# Nanobody design against a Parcubacteria ribosomal subunit interface protein

Target, a ribosomal subunit interface protein from the Parcubacteria group: MKIDIFAKNLELTNPIGVFIDNKIGGLAKLFRSDEIIKVKVEIARTTKHHRNGDVYHAEGNLNIDGKLVRAEADDSDIRIAITKVKDALQVEIKKFKEKKKDRARQSKE

Starting nanobody (both chains numbered sequentially): QVQLVETGGGLVQAGGSLRLSCATSGFNIRFAISGWYRQAPGKERELVASIAHGESPKYADSVKGRFTISRDNAKNTISLEMNSLKPDDTAVYYCNIRLQYYSGFDNWGQGTQVTVSS

This is the structural model for those sequences.
């Protein structure tokens, strides 16, 4: 698995890069070692919220078997936004794998 | 802002021992893959040993049983204990820290010379 990180309107610091590698990298256990998986992560500081300080946006995209899997989240804490993205991606990946298993069983029968 | 400084190299006779140390700053090594690499004259740089959180250390076959990698997260240091040194171990030794999936974090020291005389 390979992770690309893009930052808009905030600095990609080493602690944030490490956090993304650990959190989004945890999705690697959902794939075989022979699968080529590229995950594109975007993080941003938004300027649309003004009452409680900054709001951060996180987004993750990956392709599995030609299908784009995508999730995004906002939070006042960038690490929480990234965690929400990881959890949502995990749910979508598991759903994709269950549908693939069901089609494989149906084609044998 | 990440810095890696290797120490402990030098000249030693075959069968001897050395302890290399890598002082790191600007980064918490707990979250990285830590490694020692070496490069002999006219050869490509090769992995000697690596250690990651929650995993057993990995070693090149040529050094198994003789070298031990360790890290001290409190001191932010990575060490390589080298025993039963051979002339073939003569090289510049480099400390490295990197992340597993994100390639934009990959940091190297300047190296320390290890020379093993027969």
């Amino acid at each position: 698995m390979k992770i690309d990180i893009f930052a808009k309107n905030l600095e990609l610091t080493n602690p944030i890069g490490v956090f993304i590698d650990n959190k989004i990298g945890g999705l690697a256990k959902l794939f075989r070692s022979d699968e080529i998986i590229k995950v594109k992560v975007e993080i941003a500081r938004t300027t649309k919220h003004h009452r409680n300080g900054d709001v951060y946006h996180a987004e993750g995209n990956l392709n599995i078997d030609g299908k784009l899997v995508r999730a995004e989240a906002d939070d006042s804490d960038i690490r929480i936004a990234i965690t929400k993205v990881k959890d949502a991606l995990q749910v979508e990946i598991k759903k994709f794998k269950e549908k693939k298993k069901d089609r494989a069983r149906q084609s044998k029968e | 802002q990440v810095q890696l400084v290797e120490t402990g190299g030098g000249l030693v006779q075959a069968g001897g021992s050395l302890r290399l140390s890598c002082a790191t700053s600007g980064f918490n090594i707990r979250f990285a893959i830590s490694g020692w690499y070496r490069q002999a004259p006219g050869k490509e740089r090769e992995l000697v040993a690596s250690i990651a959180h929650g995993e057993s250390p990995k070693y090149a076959d040529s050094v198994k049983g003789r070298f031990t990698i360790s890290r001290d997260n409190a001191k932010n240091t990575i060490s390589l204990e080298m025993n039963s040194l051979k002339p073939d171990d003569t090289a510049v030794y480099y400390c490295n820290i990197r992340l597993q999936y994100y390639s934009g974090f990959d940091n190297w020291g300047q190296g320390t010379q290890v020379t093993v005389s027969s």

All structures and effects on binding described here were computed, and none was measured in an experiment.

## Design 1: F27S+Y101E+F105L

F27S+Y101E+F105L was probably a far worse binder than the start, according to the prediction. Originally, the binder's F27 in CDR1 rested on target V18, and F105 in CDR3 on target N14. Y101, also in CDR3, lay against target M1, I3, D21, G25 and A28, with backbone hydrogen bonds to I3 and D21. The variant could not be placed reliably. Glutamate near the acidic D21 was one plausible cause, but the three changes could not be separated.

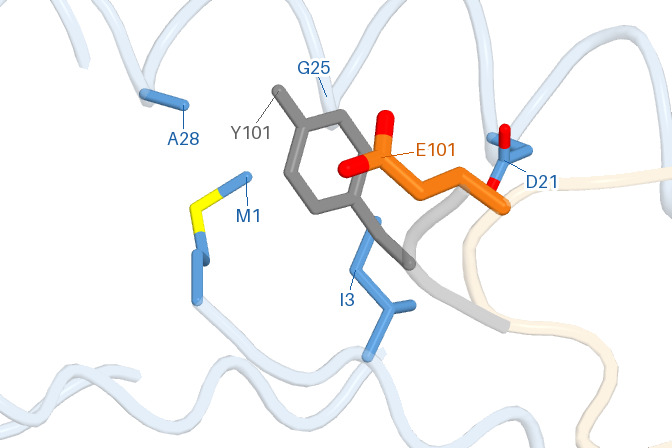
Y101E laid onto the earlier pose beside target M1, I3, D21, G25 and A28, with the old side chain gray, the new one orange and target residues blue. These views use one predicted model apiece and draw its polar contacts as dashes; the text follows the consensus of the predictions, so the two can differ.

## Design 2: F105L

F105L alone was predicted to be neutral for binding and was not kept. Leucine packed against target N14 as phenylalanine had, so this contact apparently needed no ring. That pointed to the other two changes as the likelier trouble in design 1.

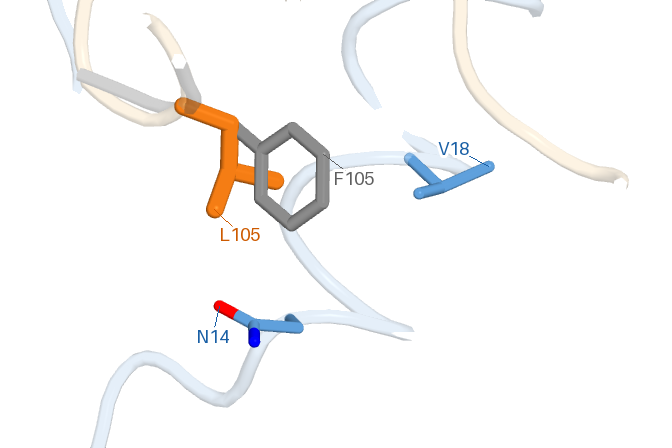
F105L with target N14 and V18.

## Design 3: S103E

The S103E variant's engagement with the target likely intensified, by the model's estimate. Serine in this CDR3 position had only grazed target I3. The longer, negatively charged glutamate lay against target K2 and formed a salt bridge with it, a reasonable source of the gain. The binder's F27 also picked up target N14, and its Y102 reached target L12. This became the best design so far.

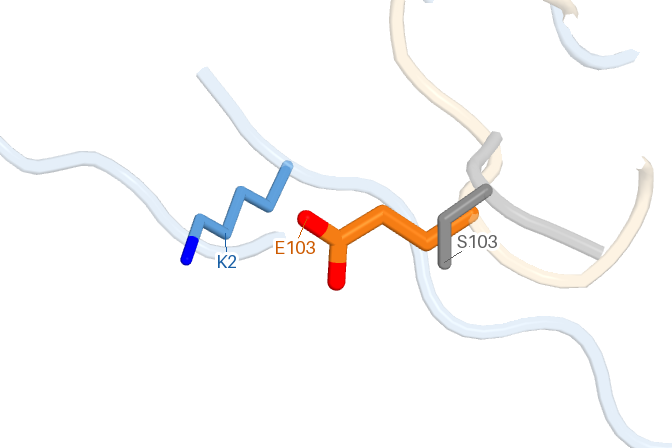
S103E with target K2.

## Design 4: F27M+H53K+S56N

F27M+H53K+S56N was modelled as a probably weaker binder than the best design so far. The F27 ring had covered N14 and V18 on the target helix, whereas methionine just brushed V18, and the binder's V2 took up a contact with N14. Neither CDR2 position, 53 or 56, touched the target consistently before or after, which made position 27 the main suspect.

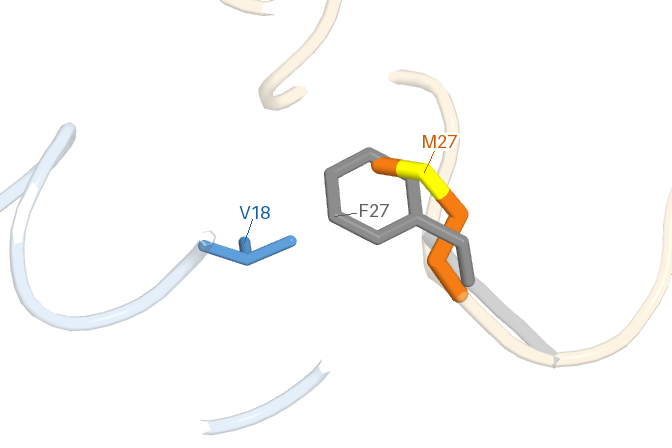
F27M near target V18, with the old binder laid onto the new pose.

## Design 5: L99H

L99H was predicted to be strongly unfavorable for binding. Leucine in CDR3 had sat against target V18 and D21, and with histidine no dependable pose emerged. A flat, polar ring was presumably a poor replacement for an aliphatic side chain beside the nonpolar V18.

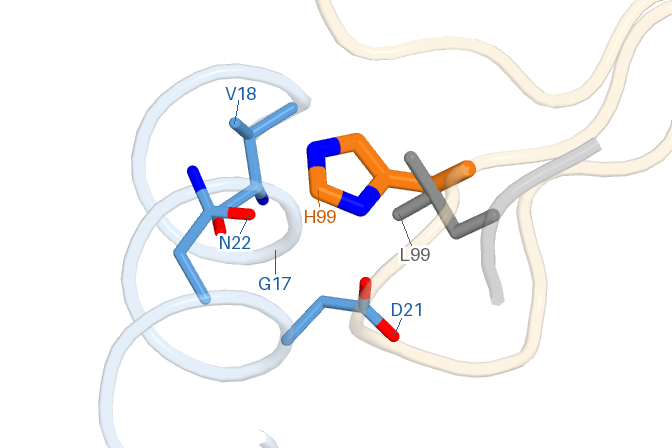
L99H laid onto the earlier pose, with target G17, V18, D21 and N22.

## Design 6: N28T

The N28T variant's modelled engagement likely faded, although neither residue at this CDR1 position made a lasting contact. The binder's F27 lost target N14, F31 lost V18, and E103 stopped packing on K2, while F105 gained V18. Branched threonine may have shifted the loop, but the contacts did not reveal how.

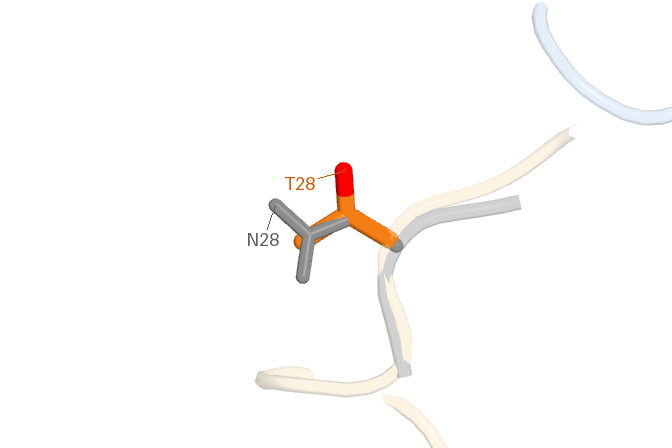
N28T with the old binder laid onto the new pose and no target residue near enough to draw.

## Design 7: F27M

F27M by itself was probably a worse binder in the calculation. As in design 4, methionine gave up target N14 and scarcely reached V18, while the binder's V2 met N14. This change was therefore enough to cause a loss. A broad, rigid ring seemed to cover the helix better than a flexible chain.

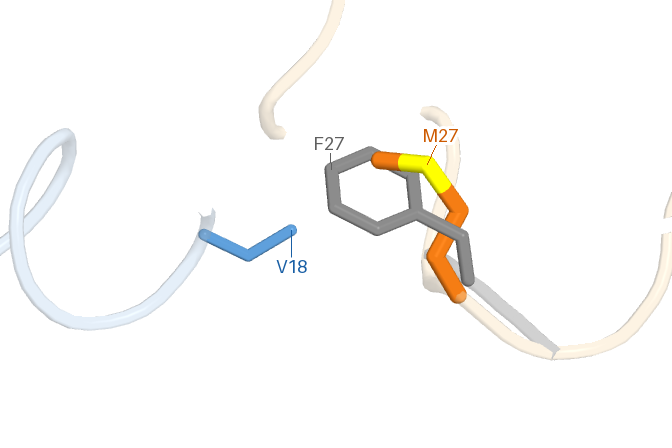
F27M alone near target V18, with the old binder laid onto the new pose.

## Design 8: Y101V

Y101V was computed to be highly unfavorable for binding, and its pose was uncertain. Tyrosine had spanned from target M1 and I3 to G25 and A28, small helix residues that leave room for a ring. Valine, though hydrophobic, was probably too short to fill that space.

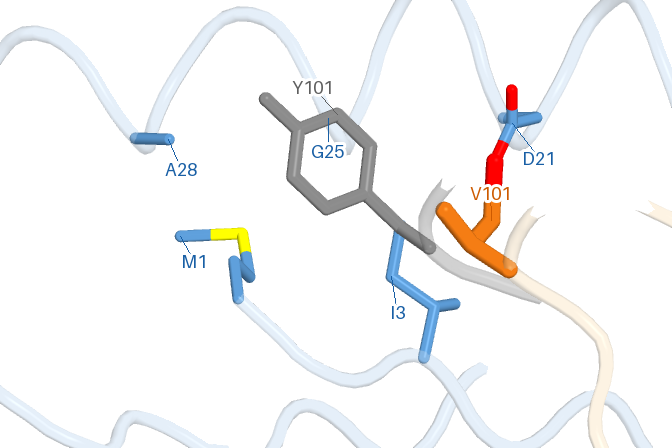
Y101V with target M1, I3, D21, G25 and A28.

## Design 9: H53K+E55D+D106N

The H53K+E55D+D106N variant's engagement likely grew in the prediction. None of the original residues had held a steady contact. Now K53 in CDR2 hydrogen-bonded to target N22, while D55 in CDR2 and N106 in CDR3 remained unengaged. The new bond may have helped, but K53 had not formed it in design 4, and no change was isolated here. All three joined S103E in the best design so far.

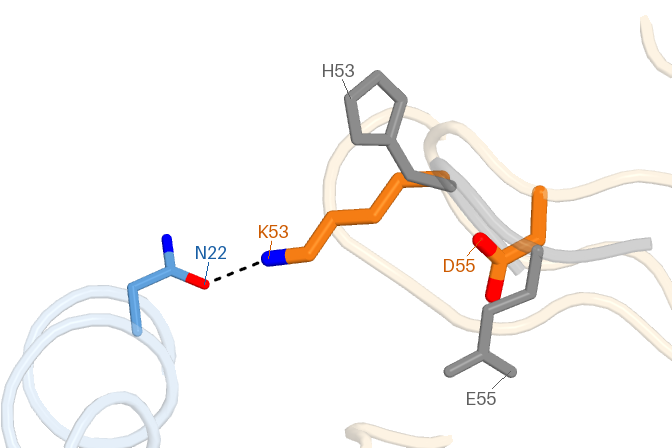
H53K and E55D with target N22.

## Design 10: F27I+Q100P+Y101R

F27I+Q100P+Y101R was predicted to be a much poorer binder than design 9. Isoleucine kept target V18 but lost N14. Proline, which has no backbone NH, gave up the hydrogen bond from CDR3 position 100 to target D21. Arginine retained the backbone bonds at 101 and added a bond to the target's M1 backbone, but no longer packed on D21 or A28. Any of these losses could have contributed.

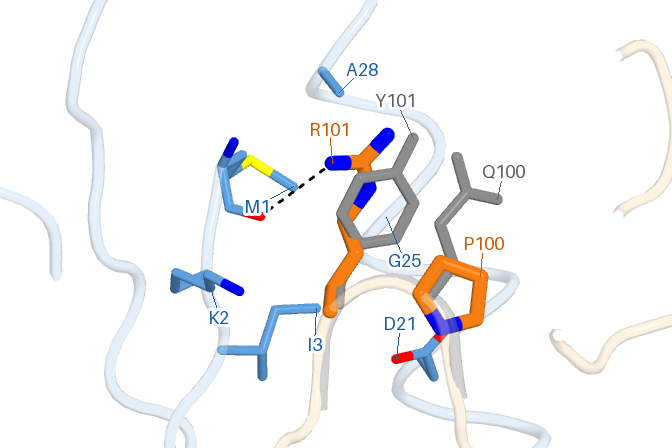
Y101R and Q100P with target M1, K2, I3, D21, G25 and A28.

## Design 11: Y101F+E103M+F105K

Y101F+E103M+F105K was very unfavorable for predicted binding. Phenylalanine preserved every contact of Y101. Methionine at 103, however, lost the salt bridge to target K2 and a backbone hydrogen bond to I3, and lysine at 105 left N14. The binder's Y102 also ceased packing on D21. The contacts implicated positions 103 and 105 more than the missing hydroxyl, without proving it.

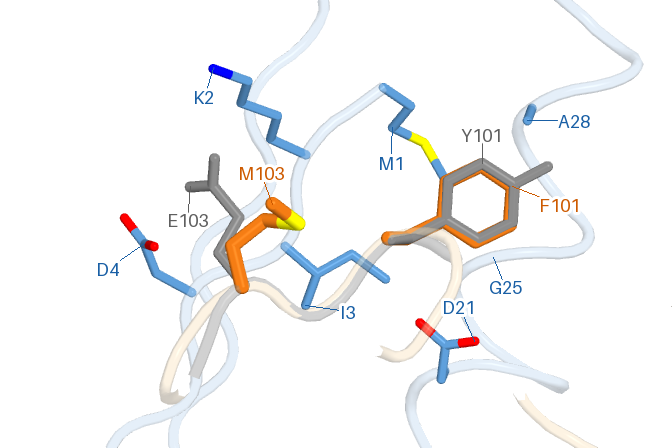
Y101F and E103M with target M1, K2, I3, D4, D21, G25 and A28.

## Design 12: Y101I+Y102F+F105Y

The Y101I+Y102F+F105Y variant's computed engagement likely fell sharply, and no trustworthy pose was found. In CDR3, Y102 had packed against target I5, L12 and D21, with a backbone hydrogen bond to D21. Phenylalanine kept a ring there, but isoleucine at 101 resembled the poorly tolerated valine. The share due to each change remained unknown.

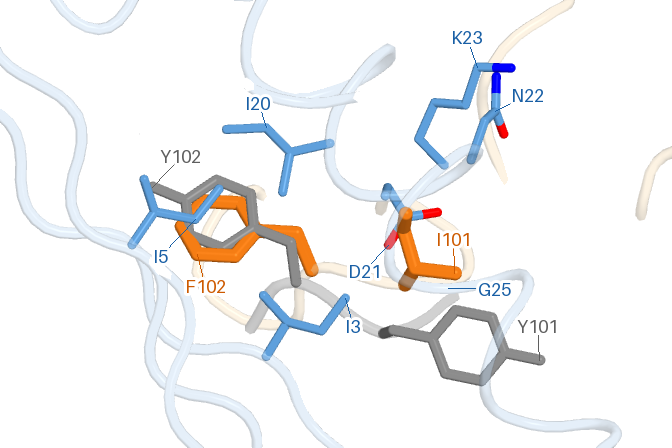
Y101I and Y102F laid onto the earlier pose, with target I3, I5, I20, D21, N22, K23 and G25.

## Design 13: F105Y

F105Y alone was modelled as a much worse binder. Tyrosine still lay against target N14, although the binder's Y102 lost its packing on D21. Since leucine had been tolerated earlier, the added length or polarity may have been at fault. The contacts hardly explained so large a drop.

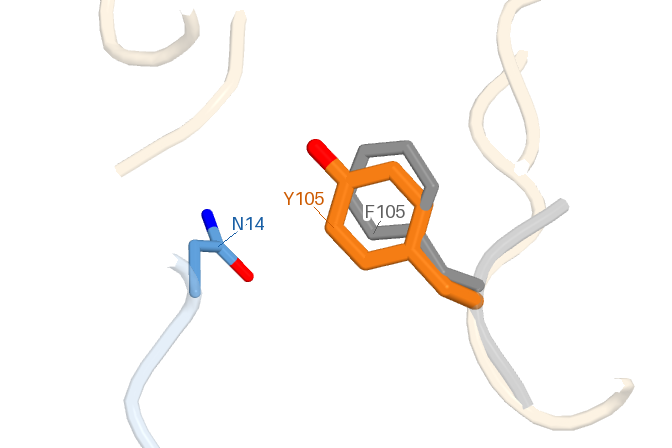
F105Y with target N14.

## Design 14: Y101R+Y102L+E103G

Y101R+Y102L+E103G was predicted to be severely unfavorable for binding, and the complex could not be modelled with confidence. Together, the changes removed both CDR3 tyrosine rings and the carboxylate that paired with target K2. Glycine may also have loosened the backbone beside the target strand.

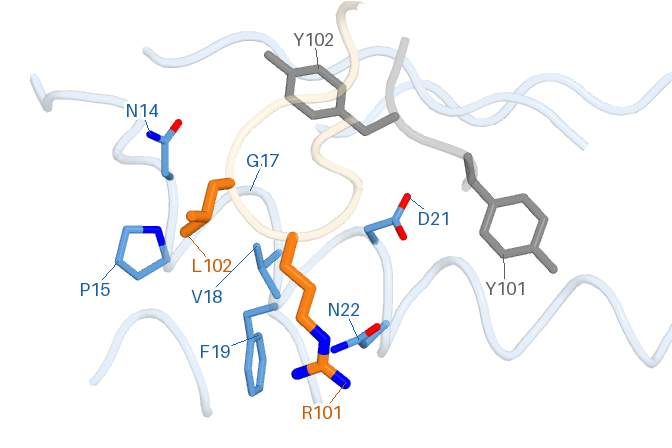
Y101R and Y102L laid onto the earlier pose, with target N14, P15, G17, V18, F19, D21 and N22.

## Design 15: Y101V

The Y101V variant's predicted engagement, now tested on design 9, likely faded greatly. Again there was no reliable pose. The changes adopted since design 8 evidently could not make up for the ring between the target's strand and helix.

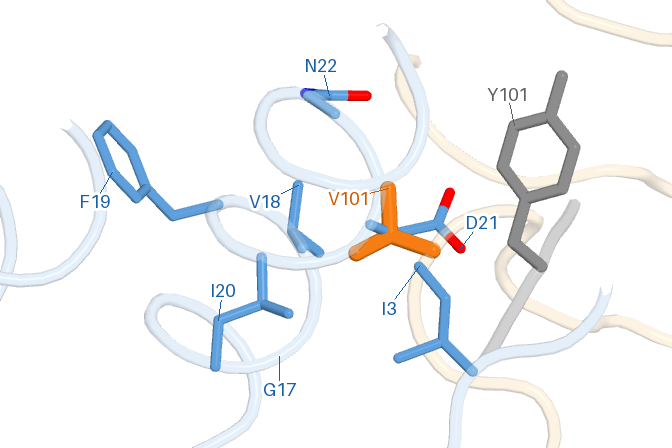
Y101V laid onto the earlier pose, with target I3, G17, V18, F19, I20, D21 and N22.

## Design 16: Y102A

Y102A was probably a weaker binder, as modelled. Alanine kept the backbone bond and packing with target D21 but could not reach the hydrophobic I5 and L12. The binder's F105 gained target L12 and G17, and its G26 backbone bonded to N14. This rearrangement may have softened the loss.

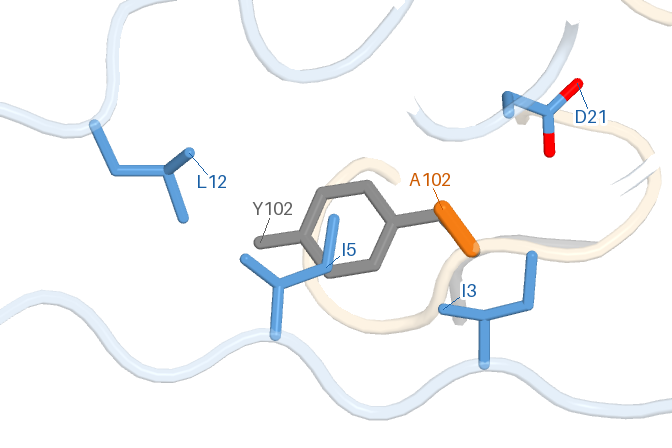
Y102A with target I3, I5, L12 and D21.

## Design 17: Y101M

Y101M was computed to be markedly unfavorable for binding. Methionine retained both backbone bonds and still reached target M1, I3, G25 and A28, but neither it nor the binder's Y102 packed on D21. Length and hydrophobicity were apparently insufficient without the ring's shape.

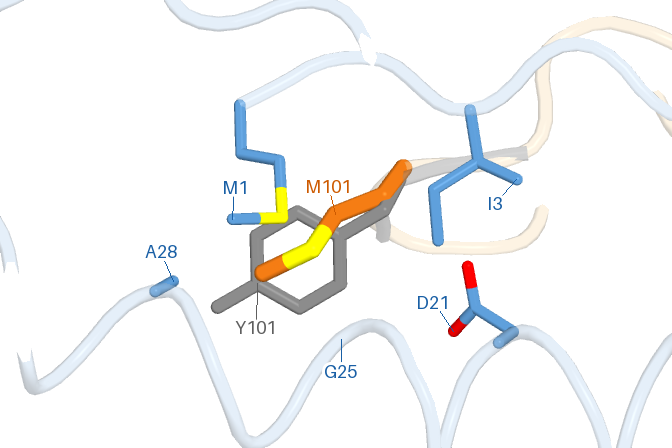
Y101M with target M1, I3, D21, G25 and A28.

## What the predictions favored

The best design overall was design 9, carrying H53K+E55D+S103E+D106N. It was predicted to bind far better than the start, with moderate confidence in its interface.

Final sequence: QVQLVETGGGLVQAGGSLRLSCATSGFNIRFAISGWYRQAPGKERELVASIAKGDSPKYADSVKGRFTISRDNAKNTISLEMNSLKPDDTAVYYCNIRLQYYEGFNNWGQGTQVTVSS

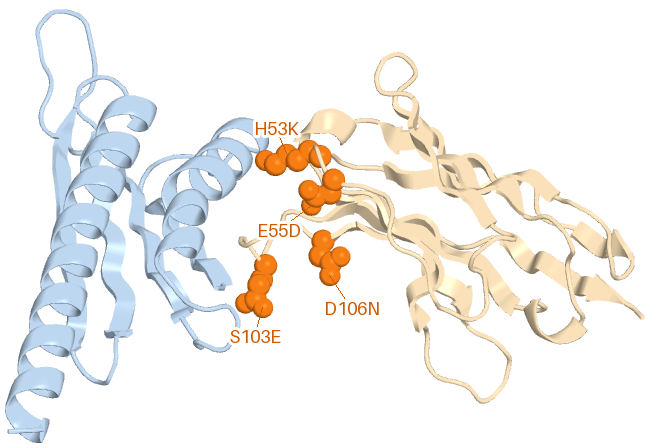
The final complex, with the target pale blue, the binder pale orange and side chains that differ from the start as orange spheres.

The predictions favored a CDR3 lying across the target's first strand and helix, with backbone hydrogen bonds from positions 101 and 103 to target I3, and from 100 through 102 to target D21. They favored tyrosine at 101, spanning M1, I3, G25 and A28, and a large side chain at 102 for I5 and L12. Leucine at 99 suited V18, and glutamate at 103 suited K2 despite the nearby acidic D4. At 105, phenylalanine or leucine served against N14.

Outside CDR3, the models preferred the F27 ring on target N14 and V18, accompanied by F31 on V18. A hydrogen bond from K53 to target N22 was a possible extra. The single changes to avoid were valine or methionine at 101, histidine at 99, tyrosine at 105 and, less severely, alanine at 102, methionine at 27 and threonine at 28.